A nanobody against a Halobacteriales universal stress protein

The target was a universal stress protein from Halobacteriales, or possibly one domain of it.

Target sequence: MYERILVPLDDSEESDAVLDHALDLAEAADARVRLLSVVDEKMMARDVTEDILFDRLEAAAEDTVEAGVATAEERGVDADGEVVHGKPYREILAAAEDADIVVIGTHGRRGVDKLLLGSVSEKVVRASPTPVLLVPVGRRGE

Starting nanobody: QVQLQESGGGLVQAGGSLRLSCAASGSKISSSKAGWYRQAPGKQREFVAISKVRGTEYAGSVKGRFTISRDNAKNTVYLQMNSLEPEDTAVYYCNVYKFWNPYWGQGTQVTVSA

In silico complex, binder last:
Amino acid sequence: MYERILVPLDDSEESDAVLDHALDLAEAADARVRLLSVVDEKMMARDVTEDILFDRLEAAAEDTVEAGVATAEERGVDADGEVVHGKPYREILAAAEDADIVVIGTHGRRGVDKLLLGSVSEKVVRASPTPVLLVPVGRRGE
Amino acid sequence: QVQLQESGGGLVQAGGSLRLSCAASGSKISSSKAGWYRQAPGKQREFVAISKVRGTEYAGSVKGRFTISRDNAKNTVYLQMNSLEPEDTAVYYCNVYKFWNPYWGQGTQVTVSA
Repeated sequence: MYERILVPLDDSEESDAVLDHALDLAEAADARVRLLSVVDEKMMARDVTEDILFDRLEAAAEDTVEAGVATAEERGVDADGEVVHGKPYREILAAAEDADIVVIGTHGRRGVDKLLLGSVSEKVVRASPTPVLLVPVGRRGE
Repeated sequence: QVQLQESGGGLVQAGGSLRLSCAASGSKISSSKAGWYRQAPGKQREFVAISKVRGTEYAGSVKGRFTISRDNAKNTVYLQMNSLEPEDTAVYYCNVYKFWNPYWGQGTQVTVSA
């Protein structure tokens, strides 16, 4: 029984579709949703000018999570959001340990390859301690 | 885990004002709904106000007199209570929804004398 749904988000267009699907599942299962955005350690510079970049990355992640929680609230789904700092796949996997399912997106098709997983999604799928629901990103099938 | 510490309760005369504070620690609450409930002696805990990520809601009995607000930099939620009446006498509890669960403070007593 799915009661706790983890939804990793970034500010990509994929996240809107991922969130919508996760909220459909939450409504059907009467589940709770936790939205997680990870500020990637690789993007956090190690010199003085990077304090400004860090503040902007964190603010963007907070805006993304706040918007997602607001969307969930509008649909009557219990939700909260959190921003953490670290390696995206590691933070997602850590949060997945007390979730019933993780809902994540893909990057869609490129060239002859019908499905191209981003590096974070691939690592999560390989190592997740809990079921992973992949939401394909596509212009067709809205 | 989230720990919540309420403050600002006390004794006040009818018509007076109090400001309650709820300081959260252990996690940021900026992307979580947070609010206030109260429990008068012999009654069930009842909703007072909630600050959602976007928007606020109030119980009908306090609307126009109470204002909920946040300071995300201090990880703190406030309840400004104006035009207090003896019927507002209760223990006021802070509530935050985080980590799949509701979290509660231990409460702060508000007593409004005639």

The site combined an acidic helix face, from Glu62 to Glu74, with neighbouring strands and loops carrying Asp78 to Glu82, Arg4, Arg32, Arg34 and Asp98. Numbering is sequential along each chain, without antibody conventions. All structures were models, and their binding effects were predicted, never measured. Each step made several swaps in the incumbent, the best nanobody so far.

The first step changed serine 31 and lysine 33 to asparagine. The predicted result was a far inferior binder, with no reliable placement on the target. In CDR1, Ser31 had made a backbone-to-backbone hydrogen bond with target Gly81, and Lys33 a salt bridge with target Asp78. Neutral asparagine cannot supply that salt bridge, which may have contributed.

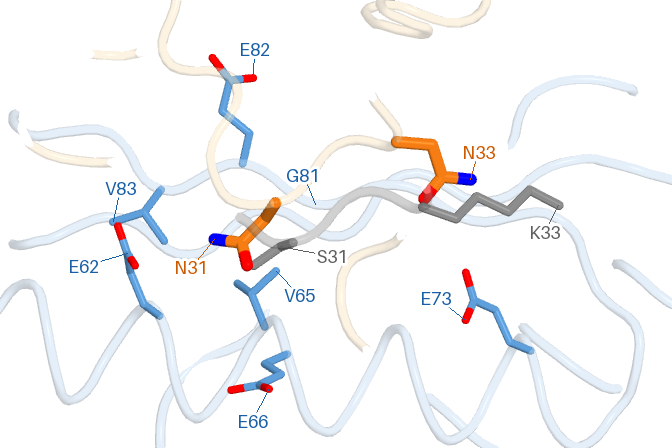
Serine 31 and lysine 33 to asparagine near target Glu66, Gly81 and Glu82, with old side chains gray, new ones orange and target residues blue. The close-ups each come from a single predicted structure, whose polar contacts are dashed; a bond that most other predictions lack is treated as absent in the text.

Next came serine 30 to lysine, tyrosine 97 to phenylalanine, lysine 98 to asparagine and tryptophan 100 to glutamate. One would expect this variant to bind much more weakly, and its position was uncertain. In CDR3, Lys98 had paired with target Asp80, while Trp100 had lain across target Arg4, Leu6, Arg32, Arg34, Asp98 and Ala99. Glutamate might suit the arginines electrostatically, but offers little of the ring's surface.

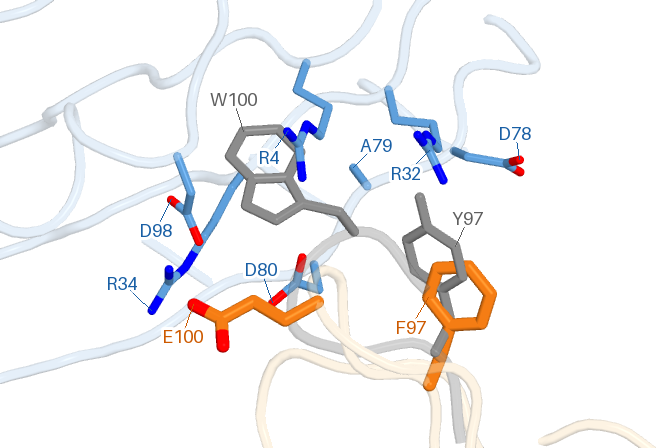
Tryptophan 100 to glutamate and tyrosine 97 to phenylalanine, overlaid on the earlier pose near target Arg4, Arg32 and Arg34.

Serine 30 to isoleucine, tyrosine 97 to arginine, lysine 98 to glycine and phenylalanine 99 to valine, against the incumbent: far weaker in prediction. No dependable pose emerged. Tyr97 had rested against target Arg32 and Asp78, and Phe99 against target Arg34 and Glu82. Removing both rings and the lysine's charge plausibly stripped CDR3 of much of its hold.

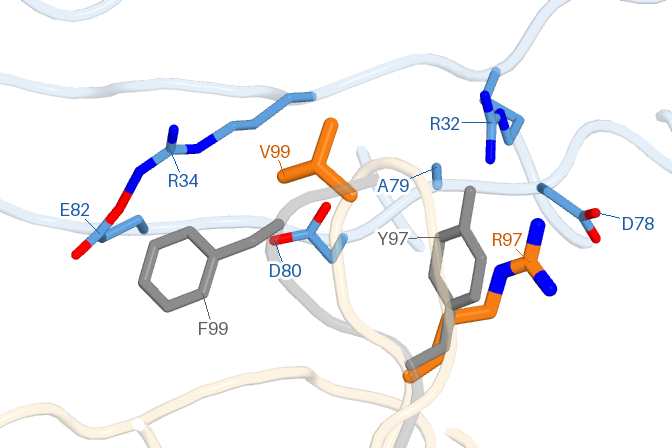
Phenylalanine 99 to valine and tyrosine 97 to arginine, overlaid on the earlier pose near target Arg32, Arg34 and Glu82.

With serine 31 and arginine 54 both changed to glycine, the model gave a far poorer binder that it could not place securely. Ser31 had sat against target Gly81, and Arg54, in CDR2, against target Ala70. Glycine can still make backbone hydrogen bonds, but its flexibility may have loosened both loops.

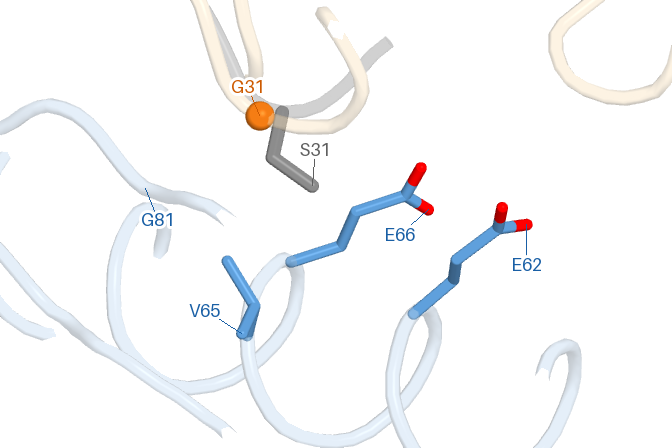
Serine 31 to glycine beside target Val65, Glu66 and Gly81.

Serine 31 to glutamate, lysine 52 to arginine, tyrosine 97 to methionine and asparagine 101 to tryptophan were expected to weaken binding greatly. The pose was again unresolved. Lys52 had leaned on target Glu73, and Asn101 had no lasting contact. Arginine conserved the charge, so I would sooner suspect the acid introduced near the acidic helix, or the loss of Tyr97's ring.

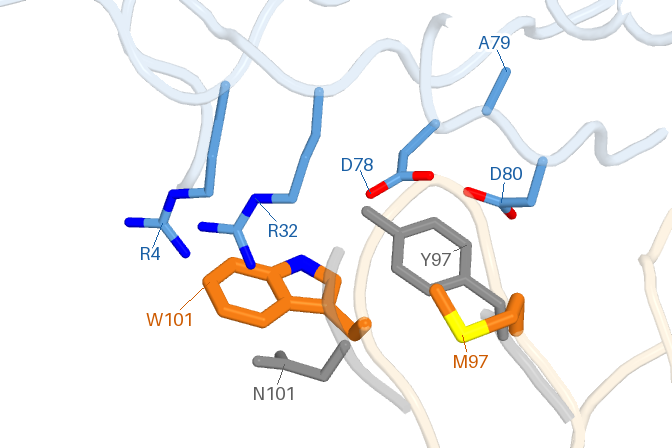
Asparagine 101 to tryptophan and tyrosine 97 to methionine, overlaid on the earlier pose near target Arg4, Arg32 and Asp78.

The following step combined serine 30 to asparagine, serine 32 to tyrosine, tyrosine 97 to lysine and phenylalanine 99 to aspartate. The forecast was far weaker binding, without a trustworthy pose. Ser30 had only grazed target Glu66, and Ser32 target Asp80 and Gly81. The new charges replaced aromatic packing and risked repulsion, lysine from target Arg32 and aspartate from target Glu82.

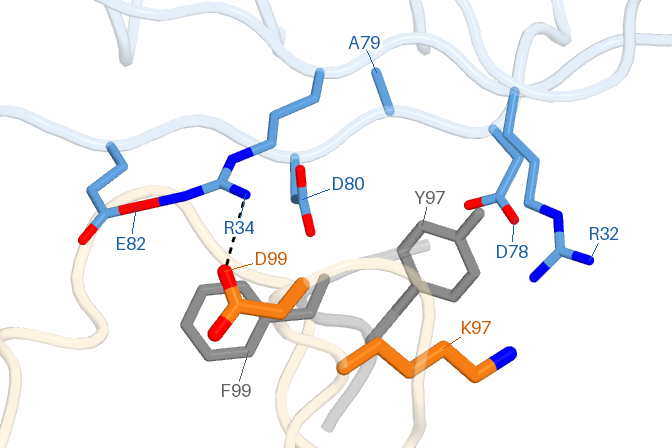
Phenylalanine 99 to aspartate and tyrosine 97 to lysine near target Arg32, Arg34, Asp80 and Glu82.

With histidine replacing both valine 53 and phenylalanine 99, the nanobody was predicted to be much worse and had no settled orientation. Val53 had nestled against Glu66 and Val69 on the target helix, its backbone bonding to Glu73. A polar ring may fit that partly hydrophobic patch poorly, though the second swap could also be responsible.

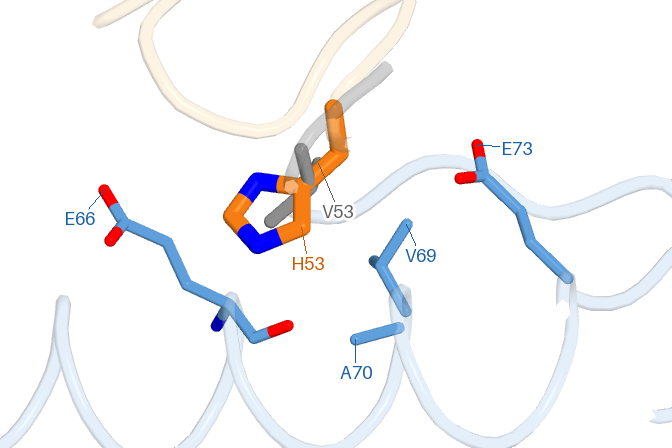
Valine 53 to histidine beside target Glu66, Val69, Ala70 and Glu73.

One would expect valine 53 to tyrosine, arginine 54 to phenylalanine and tryptophan 100 to aspartate to give a much looser complex. No convincing arrangement was found. Two large rings may have crowded the helix where Val53 and Arg54 had packed, while aspartate gave up Trp100's broad cover of the strands.

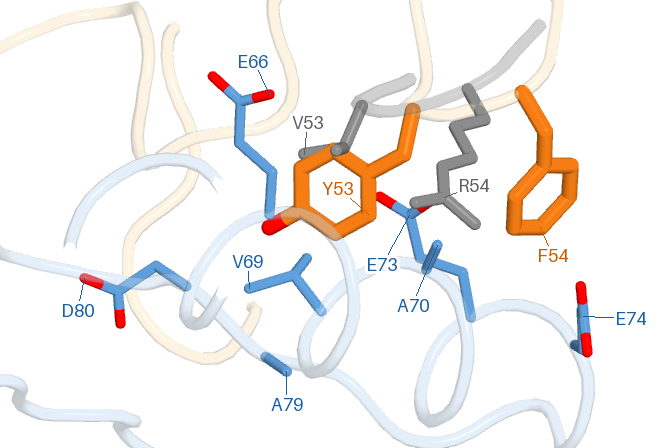
Valine 53 to tyrosine and arginine 54 to phenylalanine, overlaid on the earlier pose near target Val69, Ala70 and Glu73.

Serine 31 to glycine, alanine 34 to valine, arginine 54 to glycine and proline 102 to serine: far weaker than the incumbent, as computed. Ala34 and Pro102 had made no steady contact, and changing them did not rescue the glycine pair tried earlier. The variant still lacked a credible pose.

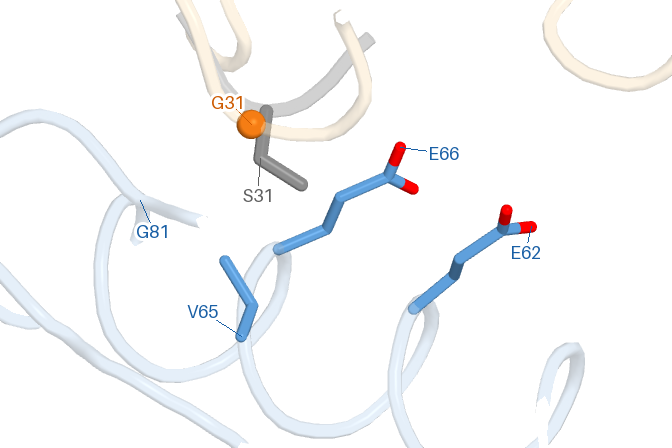
Serine 31 to glycine near target Glu62, Val65, Glu66 and Gly81.

With lysine 28 to arginine and arginine 54 to alanine, the prediction was a superior binder, and it became the incumbent. Ala54 lay against target Glu73 and hydrogen bonded to it through the backbone, while the binder's Val53 gained contact with target Ala70. Arg28 only brushed target Glu62, where the lysine had formed salt bridges with both Glu58 and Glu62. That suggests the gain came from CDR2 seating better on the helix, although neither swap was tried alone.

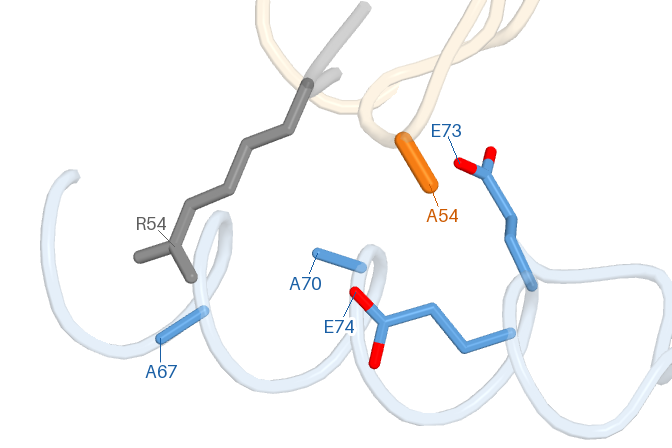
Arginine 54 to alanine beside target Ala70, Glu73 and Glu74.

Serine 30 to threonine, tyrosine 97 to arginine and tryptophan 100 to tyrosine were then expected to bind more weakly than the new incumbent. Thr30 made only glancing contact with target Glu62 and Glu66. Arg97 put positive charge close to target Arg32, which the tyrosine had lightly touched. Tyr100 retained the target's three arginines and reached its Asp98, but lost the tryptophan's packing on Ile5 and Val33. Repulsion and the smaller ring were both plausible costs.

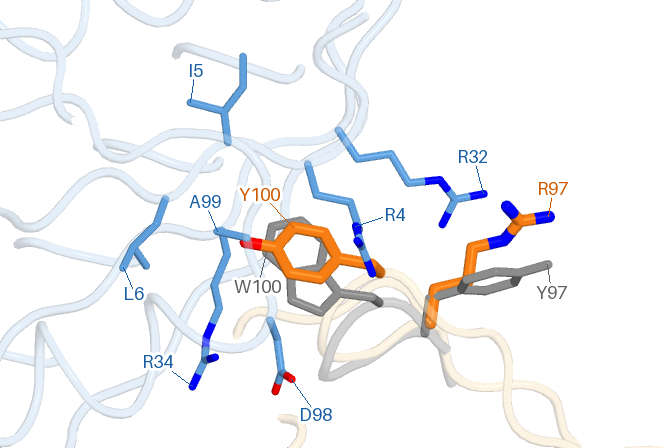
Tryptophan 100 to tyrosine and tyrosine 97 to arginine near target Arg4, Ile5, Arg32 and Arg34.

Serine 30 to isoleucine, serine 31 to threonine and phenylalanine 99 to glutamine, against the incumbent: stronger in prediction, and all were kept. Ile30 packed against target Glu62 and Glu66, where serine had made no steady contact. Thr31 preserved the backbone pairing with target Gly81, added another hydrogen bond to that backbone and reached target Val65 and Glu66. Threonine seems suited to this spot, offering a methyl group as well as a hydroxyl.

Gln99 stayed against target Arg34, gave up the phenylalanine's contact with Glu82 and made a backbone hydrogen bond to Asp80. The binder's Lys98 switched its salt bridge from target Asp80 to Glu82, which also gained a hydrogen bond from the binder's Ser27.

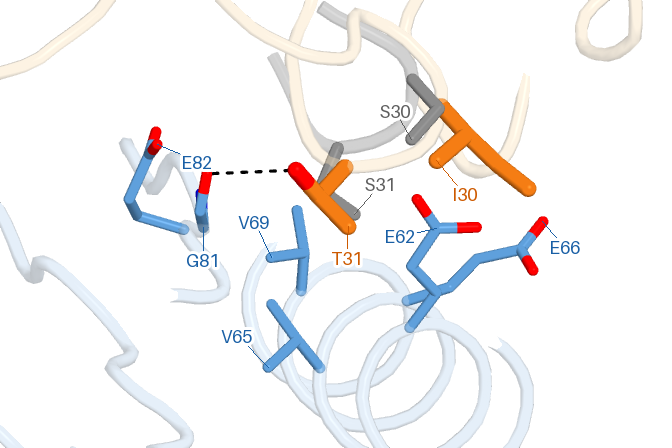
Serine 31 to threonine and serine 30 to isoleucine near target Glu62, Val65, Glu66 and Gly81.

With serine 32 to threonine, glutamate 57 to aspartate, and both asparagine 101 and proline 102 to aspartate, the modelled binding improved, and this variant took over. Thr32 packed against target Asp80, which serine had scarcely reached. The binder's Gln99 gained a hydrogen bond to target Asp98, although its Lys98 now lay near the like charge of target Arg34. Positions 57, 101 and 102 had no steady contact before or after, so the contacts leave their role unexplained.

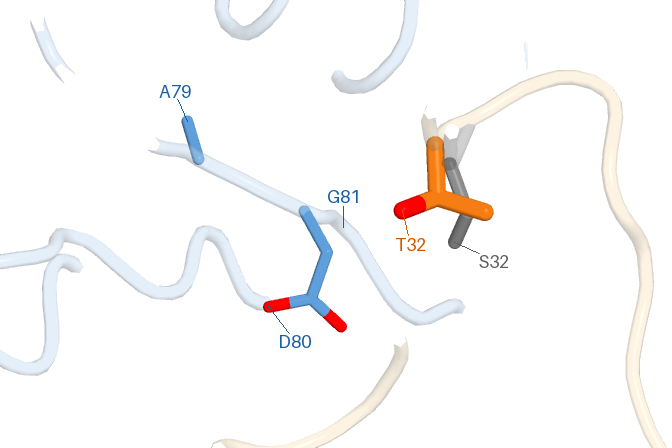
Serine 32 to threonine beside target Ala79, Asp80 and Gly81.

One would expect isoleucine 30 to leucine, tyrosine 97 to aspartate and lysine 98 to isoleucine to weaken binding severely. Leu30 packed on target Glu62 instead of Glu66. Asp97 traded packing on target Arg32 and Asp80 for an unfavourable approach to Asp78. Ile98 lost the salt bridge to target Glu82 and the hydrogen bond to Gly81. The binder's Thr31 also lost its backbone pairing with Gly81, and its Thr32 left Asp80. Despite some new contacts elsewhere, the grip on this strand appeared to have unravelled.

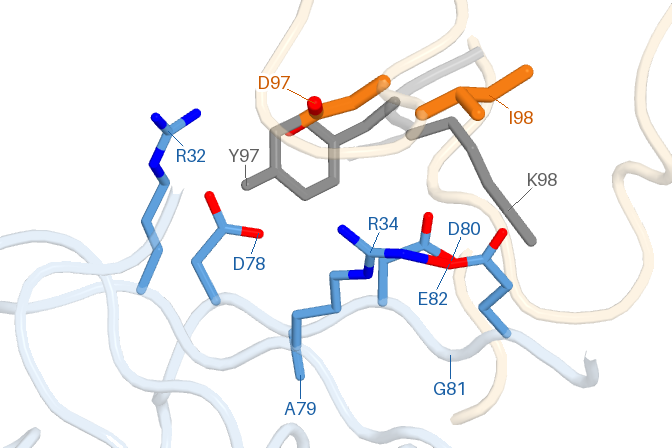
Tyrosine 97 to aspartate and lysine 98 to isoleucine near target Arg32, Asp78, Asp80 and Glu82.

Arginine 28 to glutamine, threonine 32 to valine and valine 53 to threonine: far weaker by prediction, with no firm placement. In the incumbent, Arg28 had formed a salt bridge with target Glu62, which glutamine could not replace. The other swaps roughly preserved shape but removed a hydroxyl beside target Asp80 and added one beside target Val69 and Ala70, so polarity may have mattered.

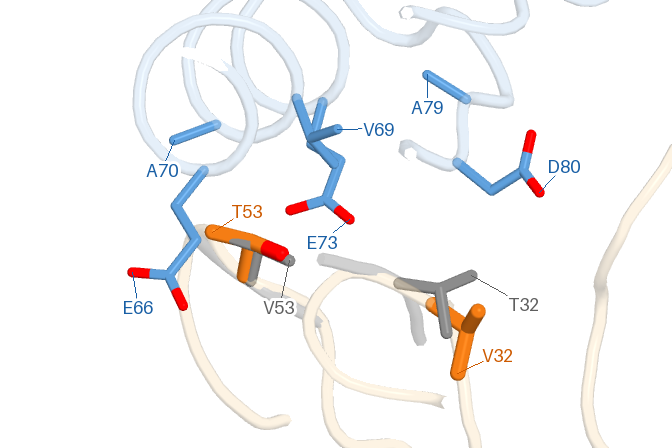
Valine 53 to threonine and threonine 32 to valine near target Val69, Ala70 and Asp80.

With arginine 28 to tyrosine, threonine 31 to aspartate, glutamine 99 to methionine and tryptophan 100 to leucine, the model predicted a far inferior binder and could not position it confidently. These swaps removed the charge facing target Glu62, introduced an acid near target Glu66 and removed both side chains that could hydrogen bond to target Asp98. Any of them might have hurt.

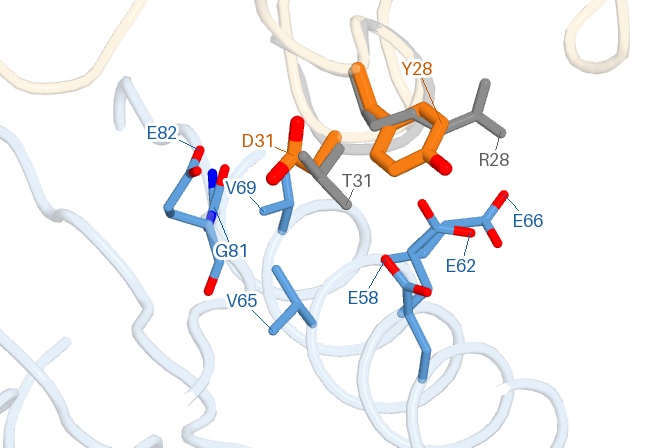
Threonine 31 to aspartate and arginine 28 to tyrosine, overlaid on the earlier pose near target Glu62, Glu66 and Gly81.

The best design overall carried Arg28, Ile30, Thr31, Thr32, Ala54, Asp57, Gln99, Asp101 and Asp102. It was predicted to bind far better than the start, with a confidently modelled interface.

Final nanobody: QVQLQESGGGLVQAGGSLRLSCAASGSRIITTKAGWYRQAPGKQREFVAISKVAGTDYAGSVKGRFTISRDNAKNTVYLQMNSLEPEDTAVYYCNVYKQWDDYWGQGTQVTVSA

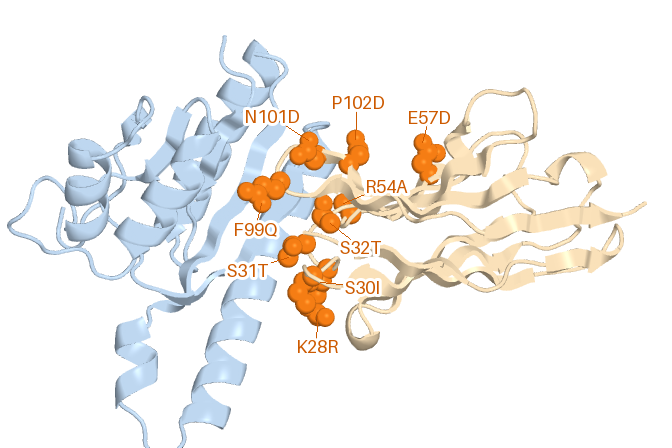
The final complex, with the target pale blue, the binder pale orange and side chains that differ from the start as orange spheres.

Since swaps always came in groups, individual preferences remain inferences. Against the target helix, the predictions favoured compact nonpolar residues, Ile30, Val53 and Ala54, with Lys52 resting on Glu73. Along the target's Asp80 and Gly81, they favoured small hydroxyl-bearing threonines at binder positions 31 and 32, with the backbone pairing intact. Positive side chains at binder positions 28, 33 and 98 answered the target's Glu62, Asp78 and Glu82. Over the target's arginine-rich strands, the models preferred Tyr97 and the large ring of Trp100, with Gln99 hydrogen bonding nearby. The changes to avoid, on these predictions, were a charge at 97, an acid at 31, loss of the lysine at 98, a smaller residue at 100, a bulky or polar one at 53, and glycines together at 31 and 54.